User: The target is the UPF0102 protein TTE1452 from Caldanaerobacter subterraneus subsp. tengcongensis: MKKVNKKTVGSVGEKIAAQYLSKKGYKILEKNFKCKIGEIDLIALYKNQIVFVEVKTRTSVNFGLPSEAVDFHKQQKIVKIAQVYIASSNFKQYQPRFDIIEVYLNPEKLTLEKVNHILNAF

The starting design is an 85-residue minibinder: MWRELARRTIEELAREYLAAPPDSPEERRLANRMRNQMYIYGGPSPALARFARRYAGFSEEQIDELIQSGAKRENVEAFLRALDE

Modelled complex:
């Protein structure tokens, strides 16, 4: 049985989250957007909103437990990147929205078990 | 237009925050969302202070509290009152 690492699990979760949003009518602008400040998993448009998404991929063998403080620091970084992104582009007319998408995978097969989309999470 | 969107967005969140049960998870989420929106429209901390002072008349103490500990209900009420004036 082949062990699954966190990088592969996260990559699968992000792909699933992007497909989920596309099926829901979102237009994906960026996947794994990187800059000097850090990175954002997904950036999308939906109606009059520009949506910045943190993807959390979970399995039953996931040993990483994010604390509220760790989540807060990561989310602050996302907000900083979003401010720069909006300021440097044609998206000032869109209302910023910060979402979390939780993707639950079967740990052995990496098959999708559940998607939980939390709008306006932060 | 950008400033008006900012004002309406933050005003709406302030009203939702005050409507939430005190000391609830919902109140904390709304306070965090309000801070994040203020950052988007105001930028880094000095710009945020300039935005809050310009559009809401916050004192330096109220701005410091908003930045470091999140919103307090009395400061949010003062913010909304200043916007109506």
């Amino acid at each position: 049985m082949k062990k699954v690492n966190k990088k592969t699990v996260g990559s699968v979760g992000e792909k699933i989250a992007a497909q989920y949003l596309s099926k829901k009518g979102y237009k994906i602008l960026e996947k794994n957007f990187k800059c000097k400040i850090g990175e954002i998993d997904l950036i999308a448009l939906y109606k009059n909103q520009i949506v910045f998404v943190e993807v959390k991929t979970r399995t039953s063998v996931n040993f990483g437990l994010p604390s509220e403080a760790v989540d807060f620091h990561k989310q602050q970084k996302i907000v900083k990147i979003a401010q720069v992104y909006i300021a440097s582009s044609n998206f000032k007319q869109y209302q910023p929205r910060f979402d979390i998408i939780e993707v639950y995978l079967n740990p052995e097969k990496l098959t999708l078990e559940k998607v939980n989309h939390i709008l306006n999470a932060f | 237009m950008w400033r008006e969107l900012a004002r309406r967005t933050i005003e709406e969140l302030a009203r939702e925050y005050l409507a939430a049960p005190p000391d609830s998870p919902e109140e904390r989420r709304l306070a965090n969302r309000m801070r994040n929106q203020m950052y988007i429209y105001g930028g880094p901390s000095p710009a945020l202070a300039r935005f809050a002072r310009r559009y809401a008349g916050f004192s330096e103490e109220q701005i410091d509290e908003l930045i470091q500990s999140g919103a307090k209900r009395e400061n949010v009420e003062a913010f909304l009152r200043a916007l109506d004036e």

Where do they meet?

Expert: The binder's second helix lies across a largely hydrophobic patch, placing Ile40 against the target's Val79, Ala82, Gln83, Ile86, Pro96 and Phe98. Its first helix runs past the target's Lys92, Gln93 and Gln95. All structures and outcomes here are computed predictions, untested by experiment.

User: Will the target be bound less tightly with isoleucine in place of the binder's Arg33?

Expert: No, about equally tightly, by prediction. Both side chains rest against the target's Asn120 and Phe122, suggesting that this second-helix position needs no positive charge. The starting design remains the best design so far.

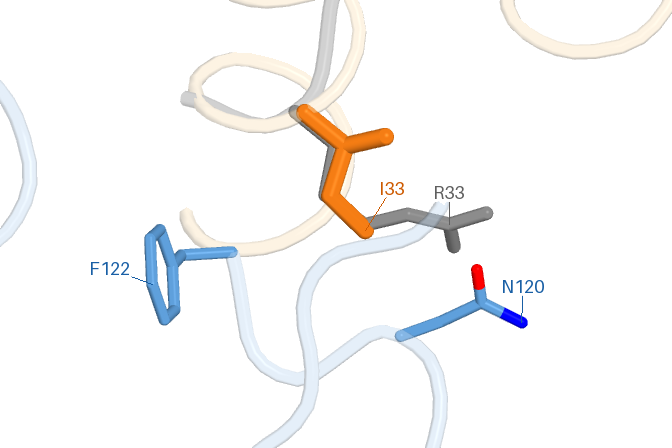
Isoleucine in place of Arg33 near the target's Asn120 and Phe122, with the old side chain gray, the new one orange and target residues blue. Each close-up shows one of several predicted models, with close polar atoms joined by dashes; the text goes by what most predictions agree on, which may be fewer bonds.

User: Could leucine in place of Pro44 give the binder a tighter hold?

Expert: Yes, a tighter hold is predicted. Proline makes no lasting target contact, whereas leucine reaches the target's Ala87, and the backbone of binder Tyr39 gains a hydrogen bond to target Gln83. Leucine plausibly extends the hydrophobic face and suits the second helix better than proline, which lacks a backbone hydrogen-bond donor. This substitution is kept.

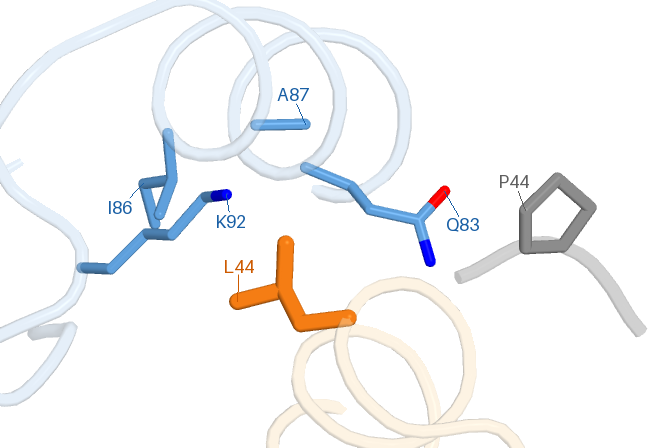
Leucine in place of Pro44, with the old binder overlaid on the new pose, near the target's Gln83, Ile86, Ala87 and Lys92.

User: What happens to binding with histidine in place of the binder's Met1, glutamine in place of Tyr39 and threonine in place of Gly43?

Expert: It is expected to stay put. Glutamine loses tyrosine's contact with target Lys80 but adds a side-chain hydrogen bond to target Gln83, which position 43 still only grazes. Histidine drops methionine's contact with target Gln93. Gains and losses may cancel, and none of these substitutions is kept.

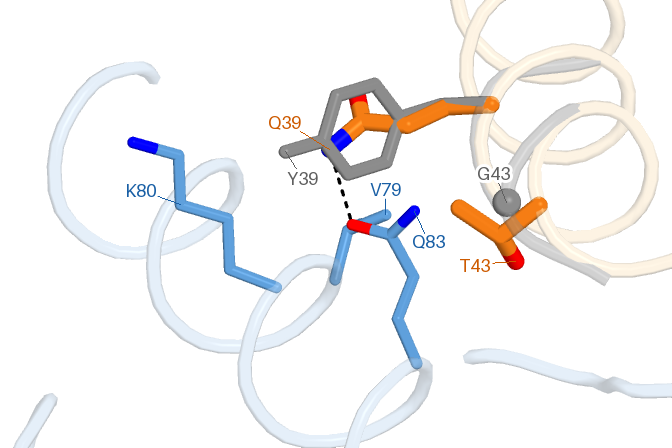
Glutamine in place of Tyr39 and threonine in place of Gly43, near the target's Val79, Lys80 and Gln83.

User: Does the target get a stronger partner with serine in place of the binder's Trp2, methionine in place of Arg29 and threonine in place of Gln37?

Expert: No, a weaker one is predicted, so the variant is dropped. It has no reliable modelled pose from which to read contacts. Beforehand, binder Trp2 and Arg29 only brush the target, while Gln37 hydrogen-bonds to the backbone of target Pro96. Threonine may be too short to reach, though no single substitution can be blamed.

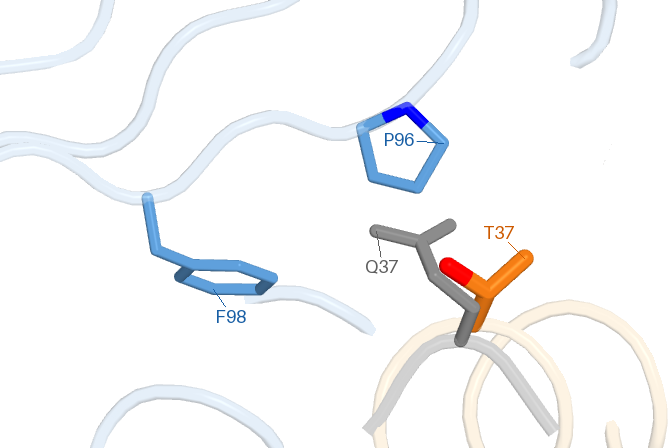
Threonine in place of Gln37, near the target's Pro96 and Phe98.

User: Is the binder predicted to be better with isoleucine in place of Trp2 and glutamine in place of Thr9?

Expert: No, predicted worse, and neither is kept. In the first helix, threonine's hydrogen bond to target Gln95 gives way to simple packing, while position 2 stays marginal. Binder Met1, Leu5 and Tyr41 also lose contacts, which may outweigh gains elsewhere.

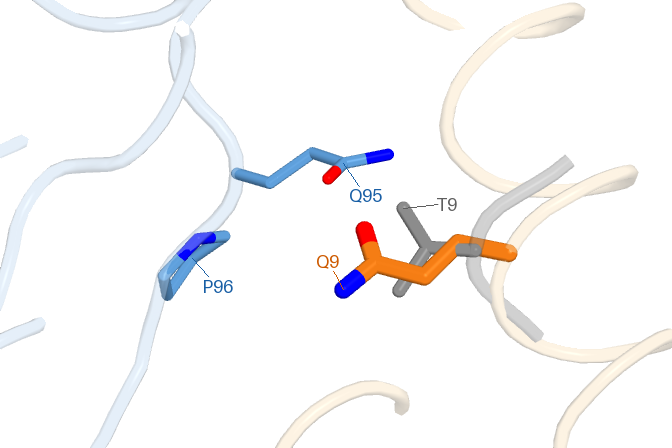
Glutamine in place of Thr9, near the target's Gln95 and Pro96.

User: Will the target be bound less tightly with leucine in place of the binder's Phe58?

Expert: Yes, less tightly in the prediction, so the variant is set aside. Neither residue at this loop position steadily touches the target. The effect may be indirect: binder Arg33 loses its packing against target Asn120 and Phe122, although binder Asp64 gains a salt bridge to target Lys80.

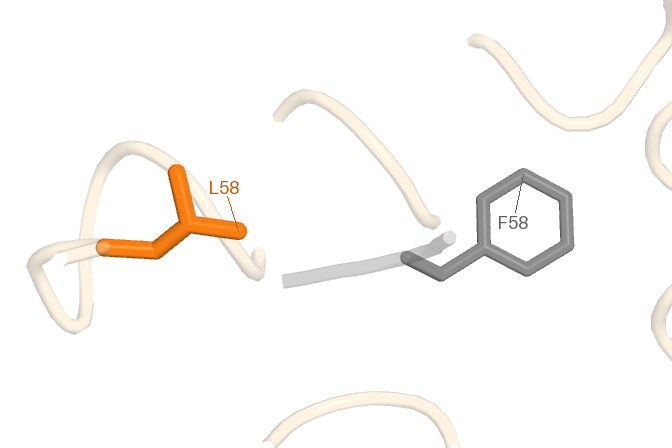
Leucine in place of Phe58, with the old binder overlaid on the new pose and no target residue close enough to draw.

User: Could leucine in place of both Asn32 and Gln37 give the binder a tighter hold?

Expert: No, the modelled hold stays similar, and neither is kept. Binder Leu32 turns a glancing touch on target Phe122 into packing. Binder Leu37 lies against target Pro96 instead of hydrogen-bonding to its backbone, so hydrophobic contact may compensate for the lost bond.

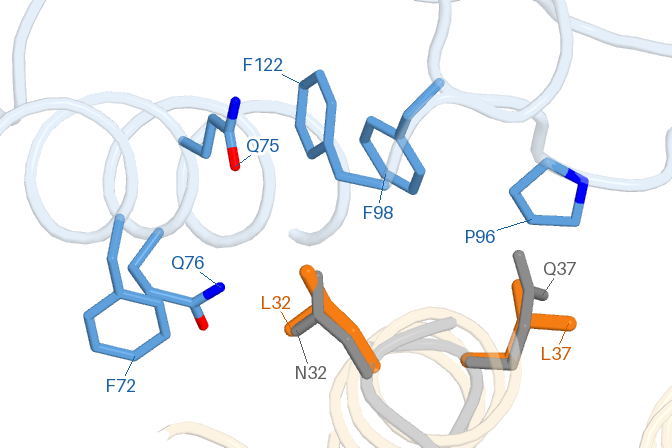
Leucine in place of Asn32 and Gln37, near the target's Phe72, Gln75, Gln76, Pro96, Phe98 and Phe122.

User: What happens to binding with serine in place of the binder's Thr9 and alanine in place of Gln37?

Expert: It is predicted to go down, and the variant is discarded. No dependable pose emerges. Both original residues make hydrogen bonds, to target Gln95 and Pro96 respectively. Alanine's side chain cannot make such a bond and probably packs less than leucine, though serine may also contribute.

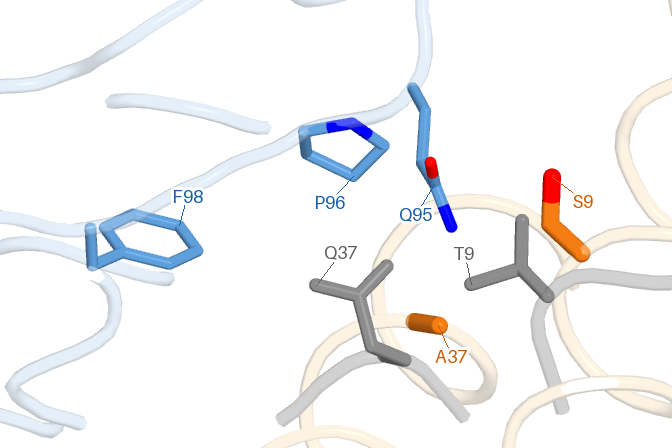
Serine in place of Thr9 and alanine in place of Gln37, near the target's Gln95, Pro96 and Phe98.

User: Does aspartate in place of the binder's Met1, with serine in place of Asp64, make a stronger partner than the best design so far?

Expert: Yes, a stronger partner is predicted, and both are carried forward. Aspartate only skims target Gln93, where methionine packs, and position 64 has no steady contact either way. The benefit may arise elsewhere: binder Trp2 settles against target Lys92, and binder Gln37 against target Pro96. The backbone hydrogen bond to target Gln83 moves from binder Tyr39 to Gly43.

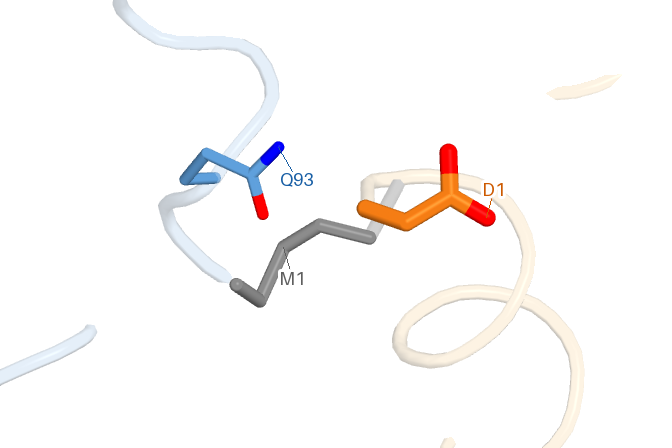
Aspartate in place of Met1, near the target's Gln93.

User: Is the binder predicted to be better with phenylalanine in place of Asn36?

Expert: No, predicted worse, so asparagine stays. From the second helix, asparagine touches target Val79, while the ring also reaches target Phe72, Gln75 and Phe122. Binder Glu60, however, loses its contact with that Phe72. The bulk may disturb the surrounding fit despite the wider contact.

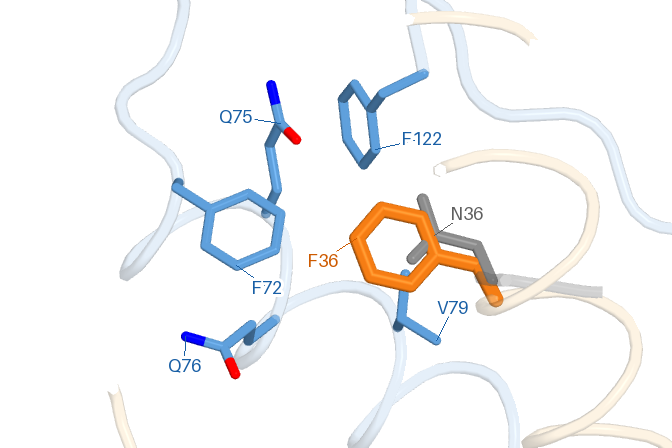
Phenylalanine in place of Asn36, near the target's Phe72, Gln75, Gln76, Val79 and Phe122.

User: Will the target be bound less tightly with leucine in place of the binder's Ala56, proline in place of Glu74 and arginine in place of Glu77?

Expert: Probably, though the prediction is uncertain, and none is kept. Loop position 56 loses its faint touch on target Gln76, and binder Glu60 leaves target Phe72. The other two positions have no steady target contact before or after, but proline could strain the fifth helix, where they sit.

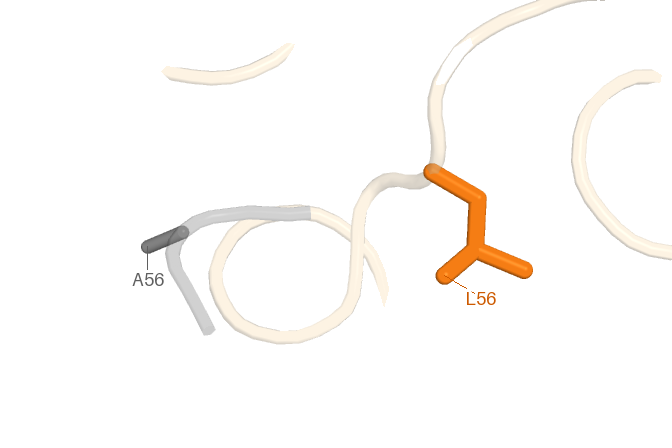
Leucine in place of Ala56, with the old binder overlaid on the new pose and no target residue close enough to draw.

User: Could arginine in place of Ala52 give the binder a tighter hold?

Expert: No, a looser hold is expected, and the variant is set aside. Neither side chain steadily contacts the target from the third helix. Binder Asn36 gains a hydrogen bond to target Gln76, but binder Leu44 and Glu60 lose contact with target Lys92 and Phe72 respectively, suggesting an indirect cost.

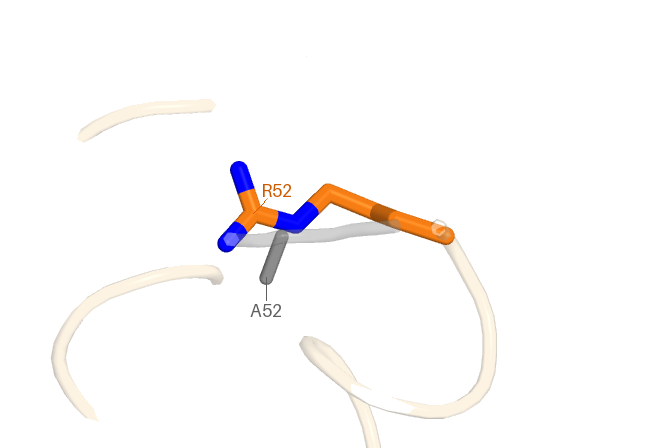
Arginine in place of Ala52, with the old binder overlaid on the new pose and no target residue close enough to draw.

User: What happens to binding with leucine in place of both the binder's Ala56 and Phe58?

Expert: Computed binding goes down, so the best design so far stands. Neither leucine holds a target contact. Binder Gln68 replaces Glu60 against target Phe72, while binder Leu5 and Gly43 lose contacts with target Gln95 and Gln83 respectively. The altered loop may shift how the binder sits.

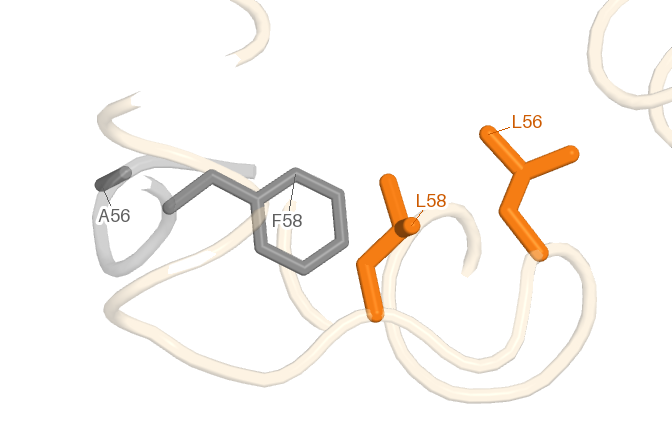
Leucine in place of Ala56 and Phe58, with the old binder overlaid on the new pose and no target residue close enough to draw.

User: Does the target get a stronger partner with alanine in place of the binder's Leu5, arginine in place of Ala52 and leucine in place of Phe58?

Expert: Yes, a stronger one is predicted, and all three are kept. Leu5 spans target Gln93, Tyr94 and Gln95, whereas alanine touches only Gln93, perhaps making room for binder Glu12's new hydrogen bond to target Gln95. Binder Arg52 and Leu58 now graze target Gln83 and Phe72 respectively. Each fares worse alone, and the alanine is never tried alone, so the credit belongs to the combination.

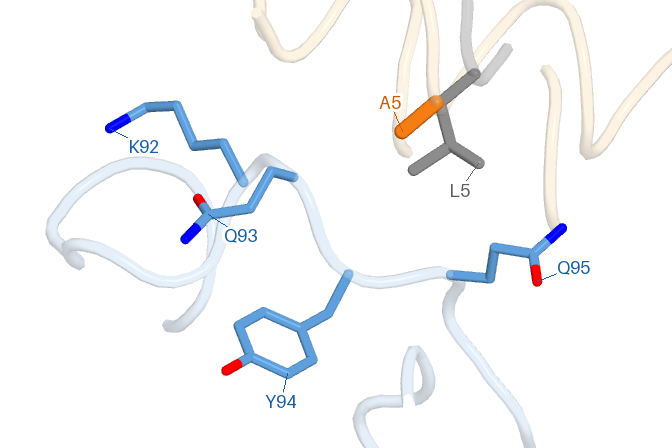
Alanine in place of Leu5, near the target's Lys92, Gln93, Tyr94 and Gln95.

User: Which design is best overall?

Expert: The one carrying Asp1, Ala5, Leu44, Arg52, Leu58 and Ser64, which has a confidently modelled interface and is predicted to be far better than the start: DWREAARRTIEELAREYLAAPPDSPEERRLANRMRNQMYIYGGLSPALARFRRRYAGLSEEQISELIQSGAKRENVEAFLRALDE

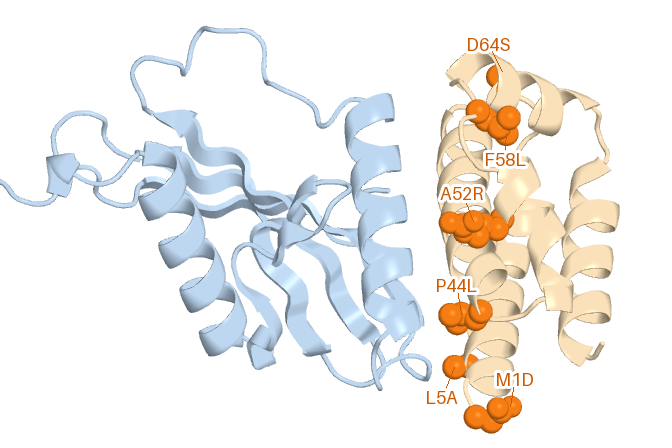
The final complex, with the target pale blue, the binder pale orange and side chains that differ from the start as orange spheres.

User: What does this target want from a binder?

Expert: The predictions favor a hydrophobic face on the binder's second helix. Tyr39, Ile40 and Tyr41 cover the patch around target Val79, Gln83, Pro96 and Phe98, and binder Leu44 extends it to target Ile86, Ala87 and Lys92. Beside it, they favor hydrogen bonds from binder Thr9 and Glu12 to target Gln95, and a side chain at 37 long enough to reach target Pro96, such as glutamine or possibly leucine. Position 33 accepts arginine or isoleucine against target Phe122.

They disfavor proline at binder position 44, phenylalanine at 36, and the combinations that replace Thr9, put threonine or alanine at 37, or put leucine at 56. Substitutions at 52 and 58 are best judged in context, since their predicted effect depends on what accompanies them.